# Substitutions in an antibody Fv directed at a DUF5405 family protein

The target, a DUF5405 family protein from Enterobacterales: MRLDIDDRYAITRYKDDYVLNAITSGEHGEPRLAVLAIYQTRVELVSDLLNHATRRAGLADIPALIAETQRLAELCQRAFALPTL

The starting Fv: VH: EVQLVESGGGLVQPGGSLRLSCAASGFTFSRRFMTWVRQAPGKGLEWIGYIVIFNGDTYYASWAKSRSTISRDTSKNTVYLQMGSLRAEDMAVYYCARHHQGVLTYIDAWGQGTTVTVSS VL: AIRMTQSPSSFSASTGDRVTITCQASESIGDDLSWYQQKPGKAPKLLIYYANRLQSGVPSRFSGSGSGTDFTLTISSLQPEDFATYYCAQFDYYSSFRTVFGGGTKVEIK

Predicted starting complex, target first:
């Protein structure tokens, strides 16, 4: 089962674990997932994704940092809220 | 106690191949990313590739992709590196390394390495 | 692909000196930088992760700083066991999905 967060990230499952993937292209342009991390809980995944975005943006543009954090948090909330997903 | 033990190094001839093993112990293997890194005499560290233990997916440096295979045996907690078409520049110490659990951001454990010598 | 440039490539120092080693990324990598120490004939050892976080068991004389493209490893008072080669590294989560090491900095006695 695959849950796309946005056009950059997707969440998959491996047994009881949550796998964070980058959405990328293969050698011939085909869609491909690159495994970035594996977590035991949704909270760990969301926390690390948000922390990663925070660290990358730095302090040079705090409004942009806040907007990206809010955007990712909202997308994760919608992705995990749907029972049919 | 975390241990990574490489083996399978030795003398090989040009055009030959190597098959290295890395036996892992003291941690949960299935959630790890494992990496091979080599170091030629007097040179720096060179990343070869990594493997996602739970599904076996592999990723390689551009120079290594055509002649290298990284694999694992989860029943033996072991990762392998096979490399063909060996040349003099492949002479190196080969390290097995473990990424911090669940992420690729940094390596938190290294083996002591196994030496591969390529004859002339 | 991201390139990592370390400087200096080598230098001599005395016990007790304050030592500074730099690592520069060709693009911003946020704080995705780690530092490793390698003594002759030994495997590398993790010192610092996420630019400034000290690994357990590493002496407090080691510290890291920086973000974005410019990073520094500092040894506040060099000890005899600190004569080694130091490497920075990062994993590119954004494009190439590869680990890139710096070229290394050798710290020699005297």
């Amino acid at each position: 089962m695959r849950l796309d967060i946005d056009d950059r990230y997707a969440i998959t499952r491996y047994k009881d674990d949550y796998v964070l993937n980058a959405i990328t292209s293969g050698e011939h342009g085909e869609p491909r997932l690159a495994v970035l991390a594996i977590y035991q809980t949704r909270v760990e995944l969301v926390s690390d994704l948000l922390n990663h975005a925070t660290r990358r943006a730095g302090l040079a543009d705090i409004p942009a940092l806040i907007a990206e954090t809010q955007r990712l948090a909202e997308l994760c909330q919608r992705a995990f809220a749907l029972p049919t997903l | 106690e975390v241990q990574l033990v490489e083996s399978g190094g030795g003398l090989v001839q040009p055009g030959g191949s190597l098959r290295l093993s890395c036996a892992a112990s003291g941690f949960t293997f299935s959630r790890r990313f494992m990496t091979w890194v080599r170091q030629a005499p007097g040179k720096g560290l060179e990343w070869i590739g990594y493997i996602v233990i739970f599904n076996g997916d592999t990723y390689y440096a551009s120079w290594a992709k055509s002649r290298s295979t990284i694999s694992r045996d989860t029943s033996k907690n072991t990762v392998y590196l096979q490399m063909g078409s060996l040349r003099a520049e492949d002479m190196a110490v080969y390290y097995c390394a473990r990424h911090h659990q669940g992420v690729l951001t940094y390596i938190d454990a290294w083996g002591q390495g196994t030496t591969v010598t390529v004859s002339s | 692909a991201i390139r990592m440039t370390q400087s200096p490539s080598s230098f001599s120092a005395s016990t007790g000196d304050r030592v500074t080693i730099t690592c520069q990324a060709s693009e911003s990598i946020g704080d995705d930088l780690s530092w490793y120490q390698q003594k002759p004939g030994k495997a590398p050892k993790l010192l610092i992760y996420y630019a400034n976080r000290l690994q357990s068991g590493v002496p407090s004389r080691f510290s890291g700083s920086g973000s974005g493209t410019d990073f520094t490893l500092t040894i506040s008072s060099l000890q005899p066991e600190d004569f080694a080669t130091y490497y920075c590294a990062q994993f590119d989560y954004y494009s190439s999905f590869r680990t890139v090491f710096g070229g290394g900095t050798k710290v020699e006695i005297k």

Residues are numbered sequentially along each chain. Antibody residues carry the prefix VH or VL, and all others belong to the target.

The site had two main parts: a strand surface including Y14, D17, V19 and L33 through Y39, with Q40 in an adjoining loop, and a helical surface bearing D48, N51, H52, R55 and R56. At the start, VH lay mainly over the strands and VL reached the helical residues.

All structures and binding effects were computed rather than measured, and may be mistaken. Each candidate was built on and compared with the reference, the best design up to that point.

## VL F97L

The Fv bearing VL F97L was predicted to engage the target about as tightly as the reference. In CDR-L3, the phenylalanine had rested against A22 and L36, whereas leucine only grazed A34 and L36. The fuller contact apparently contributed little, and the reference was retained.

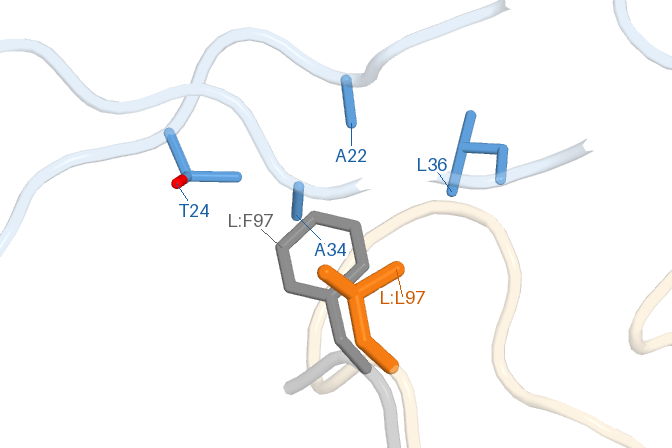
VL F97L near target A22, T24, A34 and L36, with the old side chain gray, the new one orange and target residues blue. In every panel, a dashed line is a polar contact in that particular model; the discussion ignores those that don't recur across predictions.

## VL Y94Q

Relative to the reference, VL Y94Q made the modelled interaction neither stronger nor weaker. This CDR-L3 tyrosine had lain against R56, which glutamine merely brushed. The tyrosine thus seemed to offer little net advantage over a flexible polar side chain. The substitution was not kept.

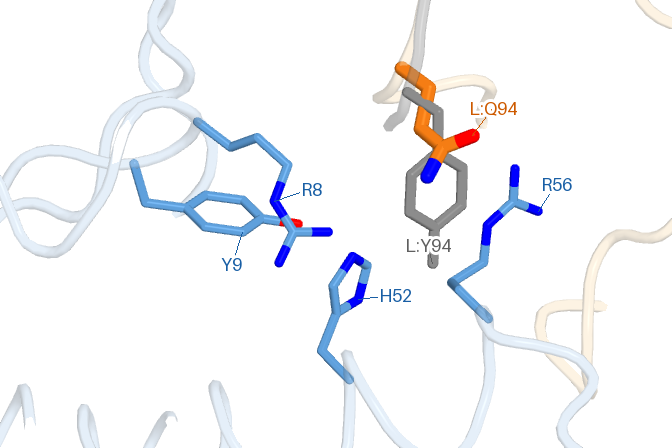
VL Y94Q with target R8, Y9, H52 and R56.

## VL S28G

With VL S28G, predicted binding held steady. The CDR-L1 serine had made marginal contact with R56, and glycine made no lasting contact. Elsewhere, VH Y59 gained a hydrogen bond to the L33 backbone and VL F97 reached T24, without evident net benefit. The reference stood.

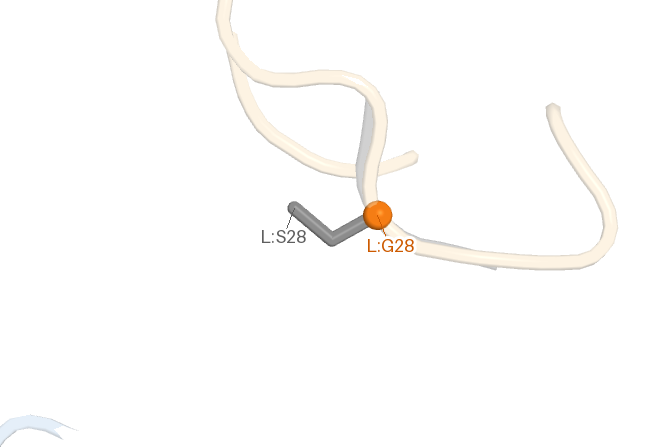
VL S28G, with the old binder laid onto the new pose and no target residue close enough to draw.

## VL Y94F

The affinity prediction for VL Y94F was an improvement over the reference. Phenylalanine preserved the contact with R56 and added one with Y9, although VL Y50 lost contact with R55. Removing the hydroxyl may have let the ring settle against the target without the cost of shielding a polar group from water. This candidate became the reference.

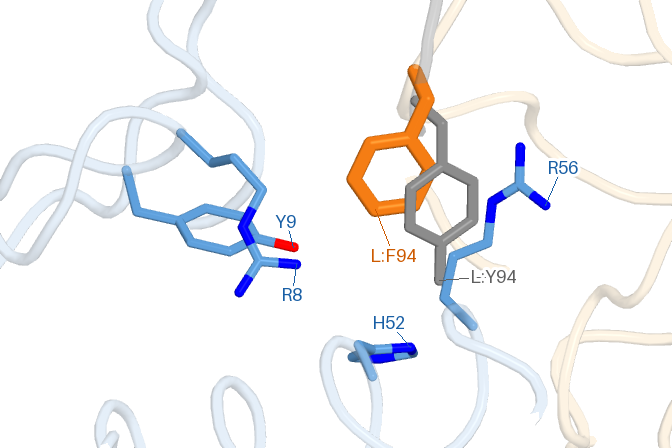
VL Y94F with target R8, Y9, H52 and R56.

## VH F33A

Computed binding improved with VH F33A. The CDR-H1 phenylalanine had covered V35, L36, A37 and I38, while alanine had no persistent contact. The Fv repositioned, however: VH L104 met N51, VL D32 formed a salt bridge with R55, and VL Y93 made a backbone hydrogen bond with H52. The ring had plausibly obstructed a better fit against the helical surface. VH F33A was carried forward.

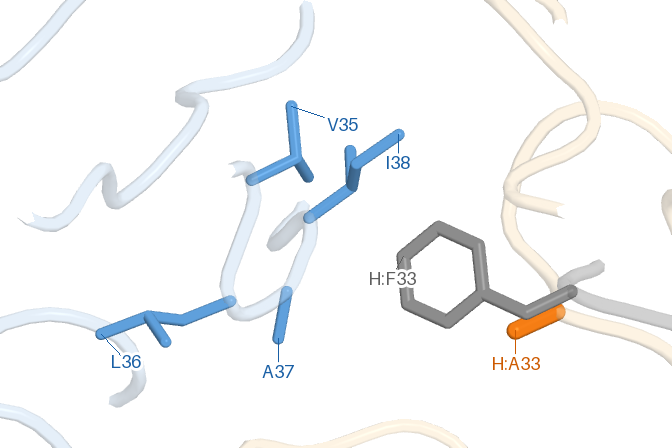
VH F33A beside target V35, L36, A37 and I38.

## VH V52R + F54L + L104R + T105S

The Fv bearing VH V52R + F54L + L104R + T105S was expected to engage the target more tightly than the reference. In CDR-H2, VH R52 preserved valine's contact with V35 and added a hydrogen bond to the L36 backbone. VH L54 retained phenylalanine's contacts with Y14, V19 and I38, but not V35.

In CDR-H3, VH R104 lay against R55 as leucine had, now bringing like charges together, and gave up N51. Neither residue at VH 105 had a stable contact, and VL Y93 lost touch with R55. The new hydrogen bond was a plausible benefit, but this comparison could not apportion credit. All four substitutions entered the reference.

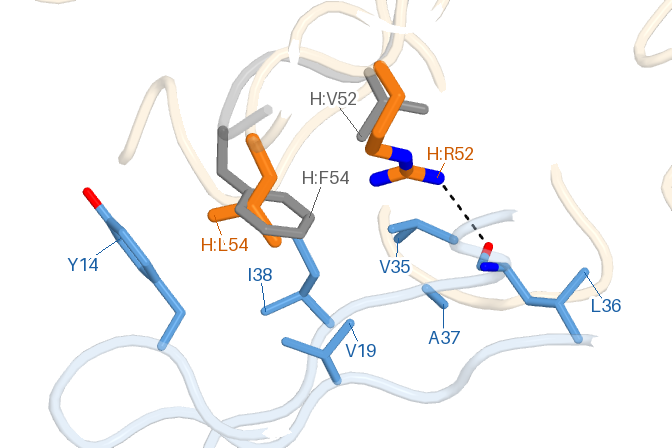
VH F54L and V52R with target Y14, V19, V35, L36, A37 and I38.

## VL D31Y

Relative to the reference, VL D31Y weakened the predicted interaction. The CDR-L1 aspartate had formed a salt bridge with R55; tyrosine found no regular partner, and VH R104 also lost its contact with R55. The negative charge may have helped those arginines tolerate each other. The aspartate stayed.

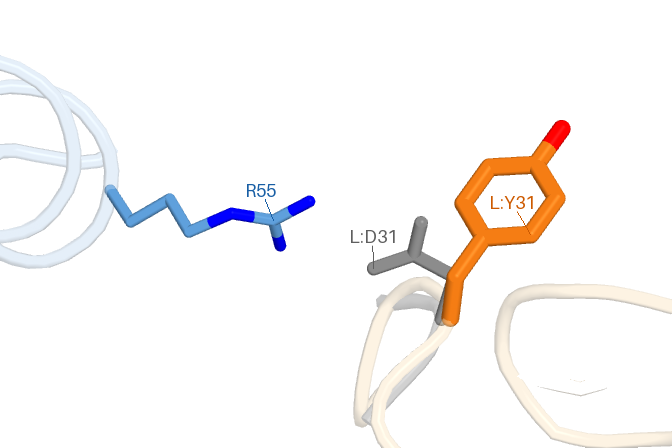
VL D31Y beside target R55.

## VH G102V

With VH G102V, modelled binding weakened greatly. The CDR-H3 glycine had lightly touched A37, Y39 and D48. Valine pressed against D48, but the hydrogen bonds from VH R31 to Q40 and VL Y93 to H52 disappeared, as did the contact of VL F94 with R55. A branched side chain probably crowded this spot and disturbed both chains. The candidate was discarded.

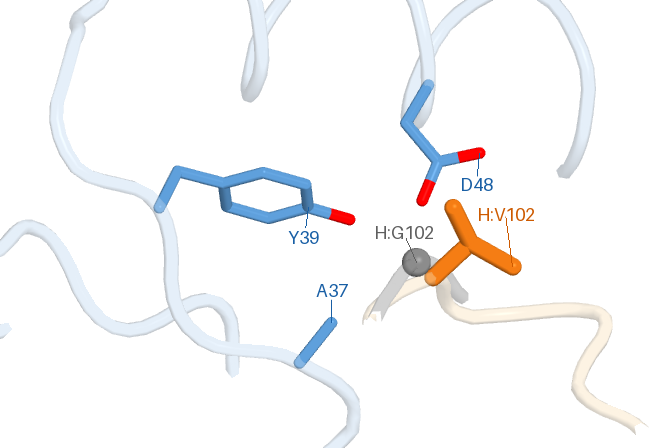
VH G102V with target A37, Y39 and D48.

## VH G102H

The affinity prediction for VH G102H was a steep decline from the reference. Histidine made fuller contact with A37 and Y39 than glycine had, but VH R31 lost its hydrogen bond to Q40, VH Q101 lost its bond to the I38 backbone, and VH V103 left D48. Together with valine, this suggested a need for glycine's small size or backbone freedom. Glycine was retained.

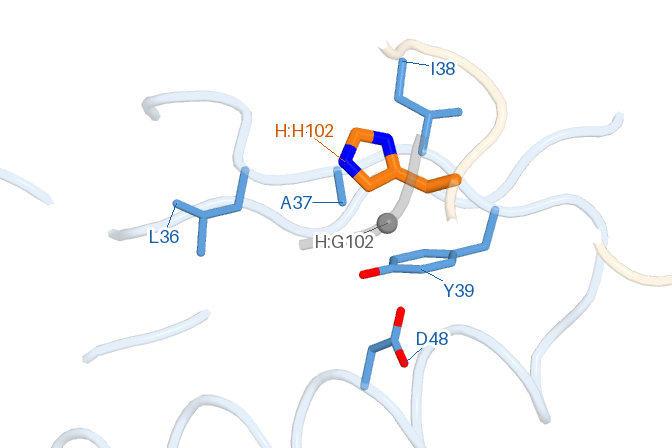
VH G102H with target L36, A37, I38, Y39 and D48.

## VH L54N + N55T + R104S + VL D32Y

Computed binding worsened sharply with VH L54N + N55T + R104S + VL D32Y. VH N54 kept Y14 and I38 but lost V19, VH T55 skimmed V35 as asparagine had, and VH S104 gave up R55. VL Y32 replaced aspartate's faint contact with R55 by packing against H52 and R55 and hydrogen bonding to H52, including its backbone.

The Fv also moved, separating VH V103 from L36 and D48 and breaking the hydrogen bond between VH R31 and Q40. These losses presumably outweighed the tyrosine's gains, though no single substitution could be blamed. None was kept.

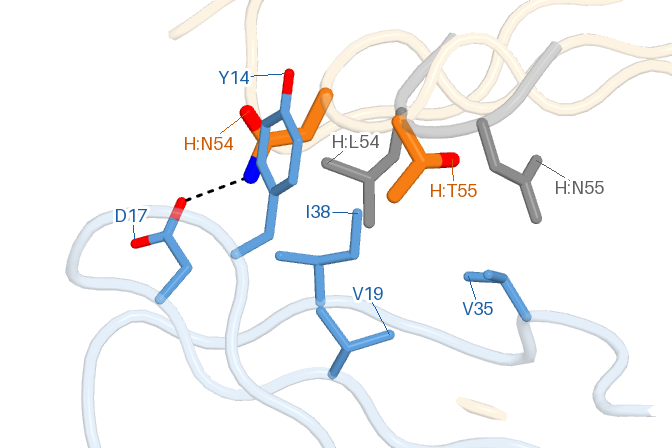
VH L54N and N55T with target Y14, D17, V19, V35 and I38.

## VH N55V

The Fv bearing VH N55V was predicted to engage the target far less tightly than the reference. The CDR-H2 asparagine had only brushed V35, and the valine candidate could not be placed reliably, so contacts did not explain the result. Asparagine may have supported a loop shape unfavorable to β-branched residues. The reference was unchanged.

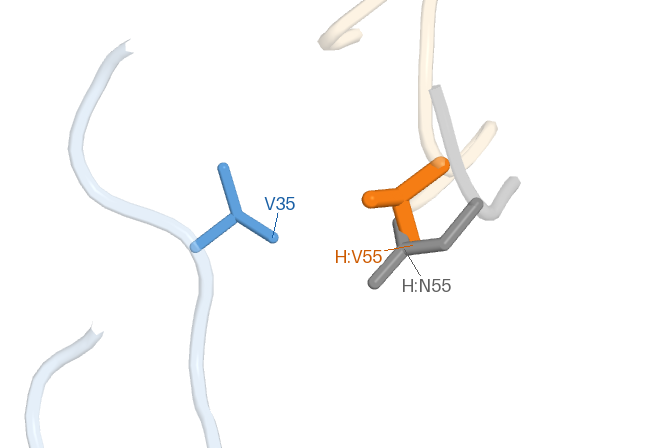
VH N55V beside target V35.

## VL Y93P

Relative to the reference, VL Y93P made the modelled interaction weaker. The CDR-L3 tyrosine had rested against H52 and made a backbone hydrogen bond with it. Proline only grazed L36 and H52, and neighboring VL F94 lost R55. Proline lacks an amide hydrogen and restricts the backbone, so loop geometry may have mattered alongside the missing aromatic ring. Tyrosine remained.

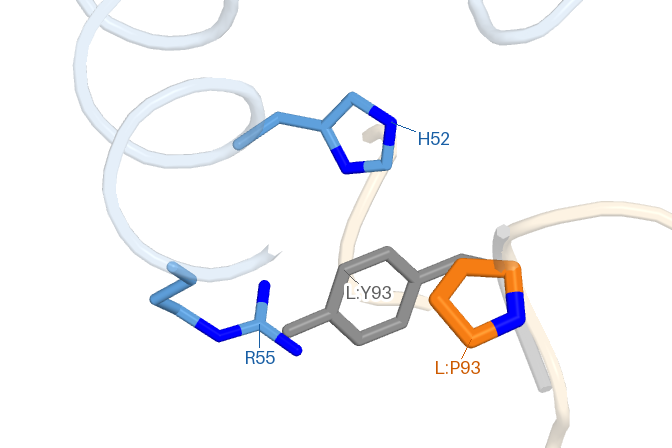
VL Y93P with target H52 and R55.

## VH R52L

With VH R52L, predicted binding weakened. Leucine maintained the contact with V35 but lost arginine's hydrogen bond to the L36 backbone. Like the original valine, it offered only a nonpolar surface. This single substitution supported a role for the hydrogen bond, and arginine was retained.

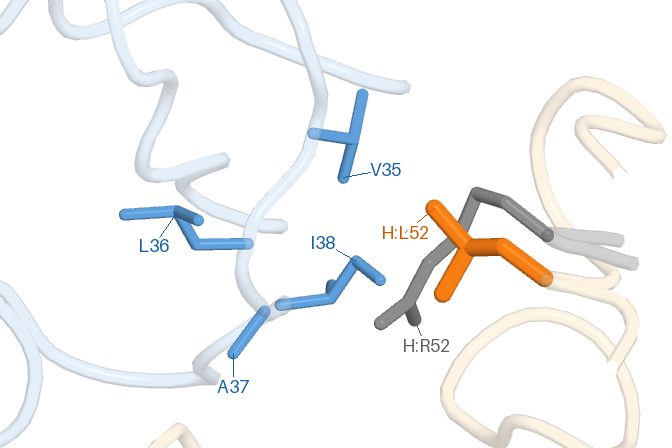
VH R52L with target V35, L36, A37 and I38.

## VL F94S

The affinity prediction for VL F94S was a decline from the reference. Phenylalanine by now spanned H52, R55 and R56, whereas serine reached only R56; VH R31 also lost its hydrogen bond to Q40. Given the earlier tyrosine and glutamine results, the position appeared to favor a broad side chain without a polar tip. Phenylalanine stayed.

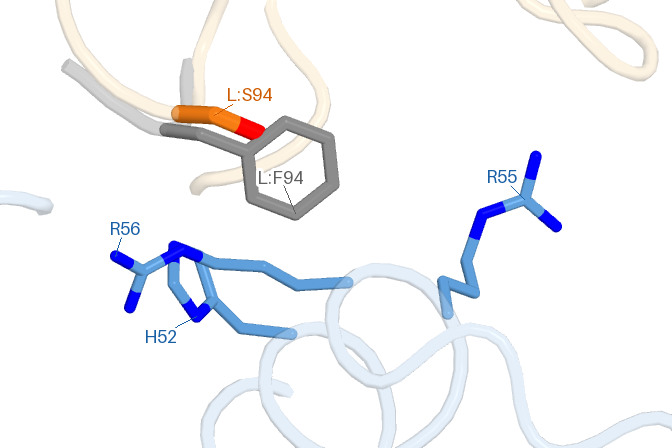
VL F94S with target H52, R55 and R56.

## VH R31Q + L54K + R104E + VL F94T

Computed binding worsened greatly with VH R31Q + L54K + R104E + VL F94T. VH Q31 lost arginine's salt bridge to D17 and hydrogen bond to Q40. VH K54 paired with D17 and kept I38, but left Y14 and V19. VH E104 replaced the like-charge pairing with salt bridges to R55 and R56 and a hydrogen bond to H52, while VL T94 lost contact with all three.

The Fv settled differently, bringing VH R52 against I38 and VH N55 against Y14 and I38. The hydrogen bonds to the L36 and I38 backbones were lost, as was the contact of VH V103 with D48. Better charge pairing seemingly could not compensate, although individual effects were unresolved. The set was discarded.

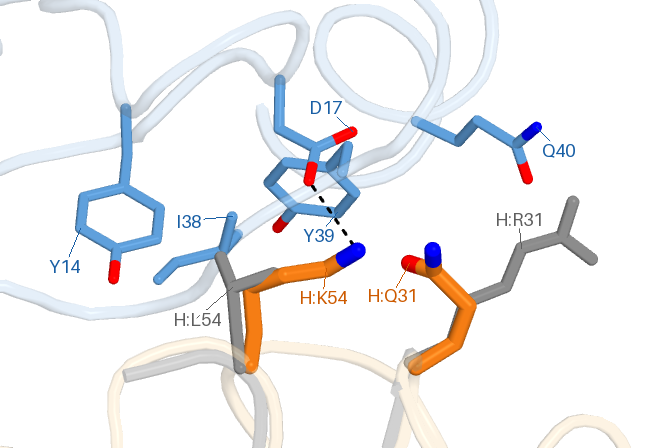
VH L54K and R31Q with target Y14, D17, I38, Y39 and Q40, the old binder laid onto the new pose.

## VH L54W

The Fv bearing VH L54W was expected to engage the target much less tightly than the reference. Leucine had fitted against Y14, V19 and I38, but tryptophan yielded no trustworthy model of the complex. Since phenylalanine had been accommodated earlier, excess size was a possible but unconfirmed cause. Leucine was kept.

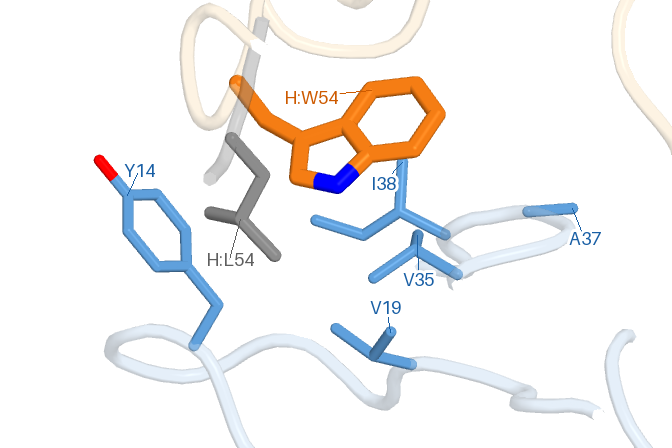
VH L54W with target Y14, V19, V35, A37 and I38.

## VH R31I

Relative to the reference, VH R31I weakened the predicted interaction. The CDR-H1 arginine had lain along D17 and Q40, forming a salt bridge with the former and a hydrogen bond with the latter. Isoleucine contacted I38 instead, apparently a poor exchange for those polar interactions. The reference was retained.

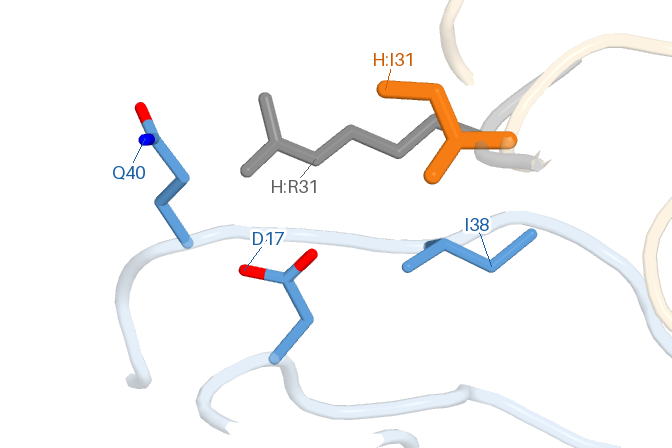
VH R31I with target D17, I38 and Q40.

## The resulting Fv and the target's preferences

The best design carried VH F33A + V52R + F54L + L104R + T105S + VL Y94F. Its interface was modelled with confidence, and its predicted binding was far better than that of the starting Fv.

Its sequence: VH: EVQLVESGGGLVQPGGSLRLSCAASGFTFSRRAMTWVRQAPGKGLEWIGYIRILNGDTYYASWAKSRSTISRDTSKNTVYLQMGSLRAEDMAVYYCARHHQGVRSYIDAWGQGTTVTVSS VL: AIRMTQSPSSFSASTGDRVTITCQASESIGDDLSWYQQKPGKAPKLLIYYANRLQSGVPSRFSGSGSGTDFTLTISSLQPEDFATYYCAQFDYFSSFRTVFGGGTKVEIK

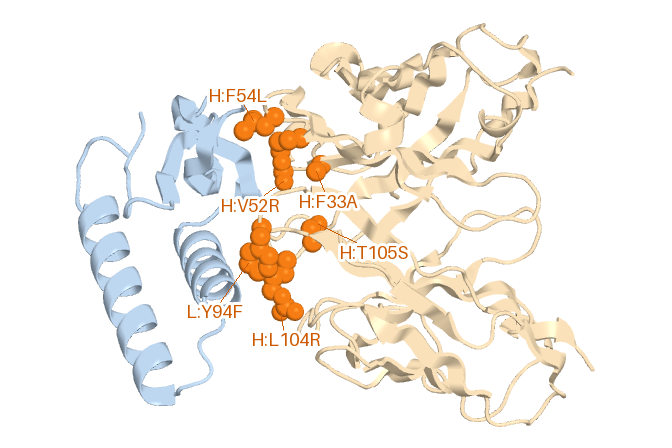
The final complex, with the target pale blue, the binder pale orange and side chains that differ from the start as orange spheres.

On the strand side, the predictions favored long, positively charged hydrogen bond donors: VH R31 for D17 and Q40, and VH R52 for the L36 backbone. A moderately sized hydrophobic residue at VH 54 suited Y14, V19 and I38. Small residues were preferred at VH 33 and VH 102, the latter flanked by VH Q101, bonded to the I38 backbone, and VH V103, lying against L36, D48 and H52.

On the helical side, they favored the acidic VL D31 opposite R55, VL Y93 against H52, and the nonpolar ring of VL F94 across H52, R55 and R56. The best residue at VH 104 remained uncertain because it never changed alone.

The predictions argued against bulk at VH 33 or VH 102, tryptophan at VH 54, valine at VH 55, proline at VL 93, and hydrophobic replacements for the charged contacts at VH 31, VH 52 and VL 31. Added local contacts were generally a poor trade when they cost the hydrogen bonds elsewhere in the interface.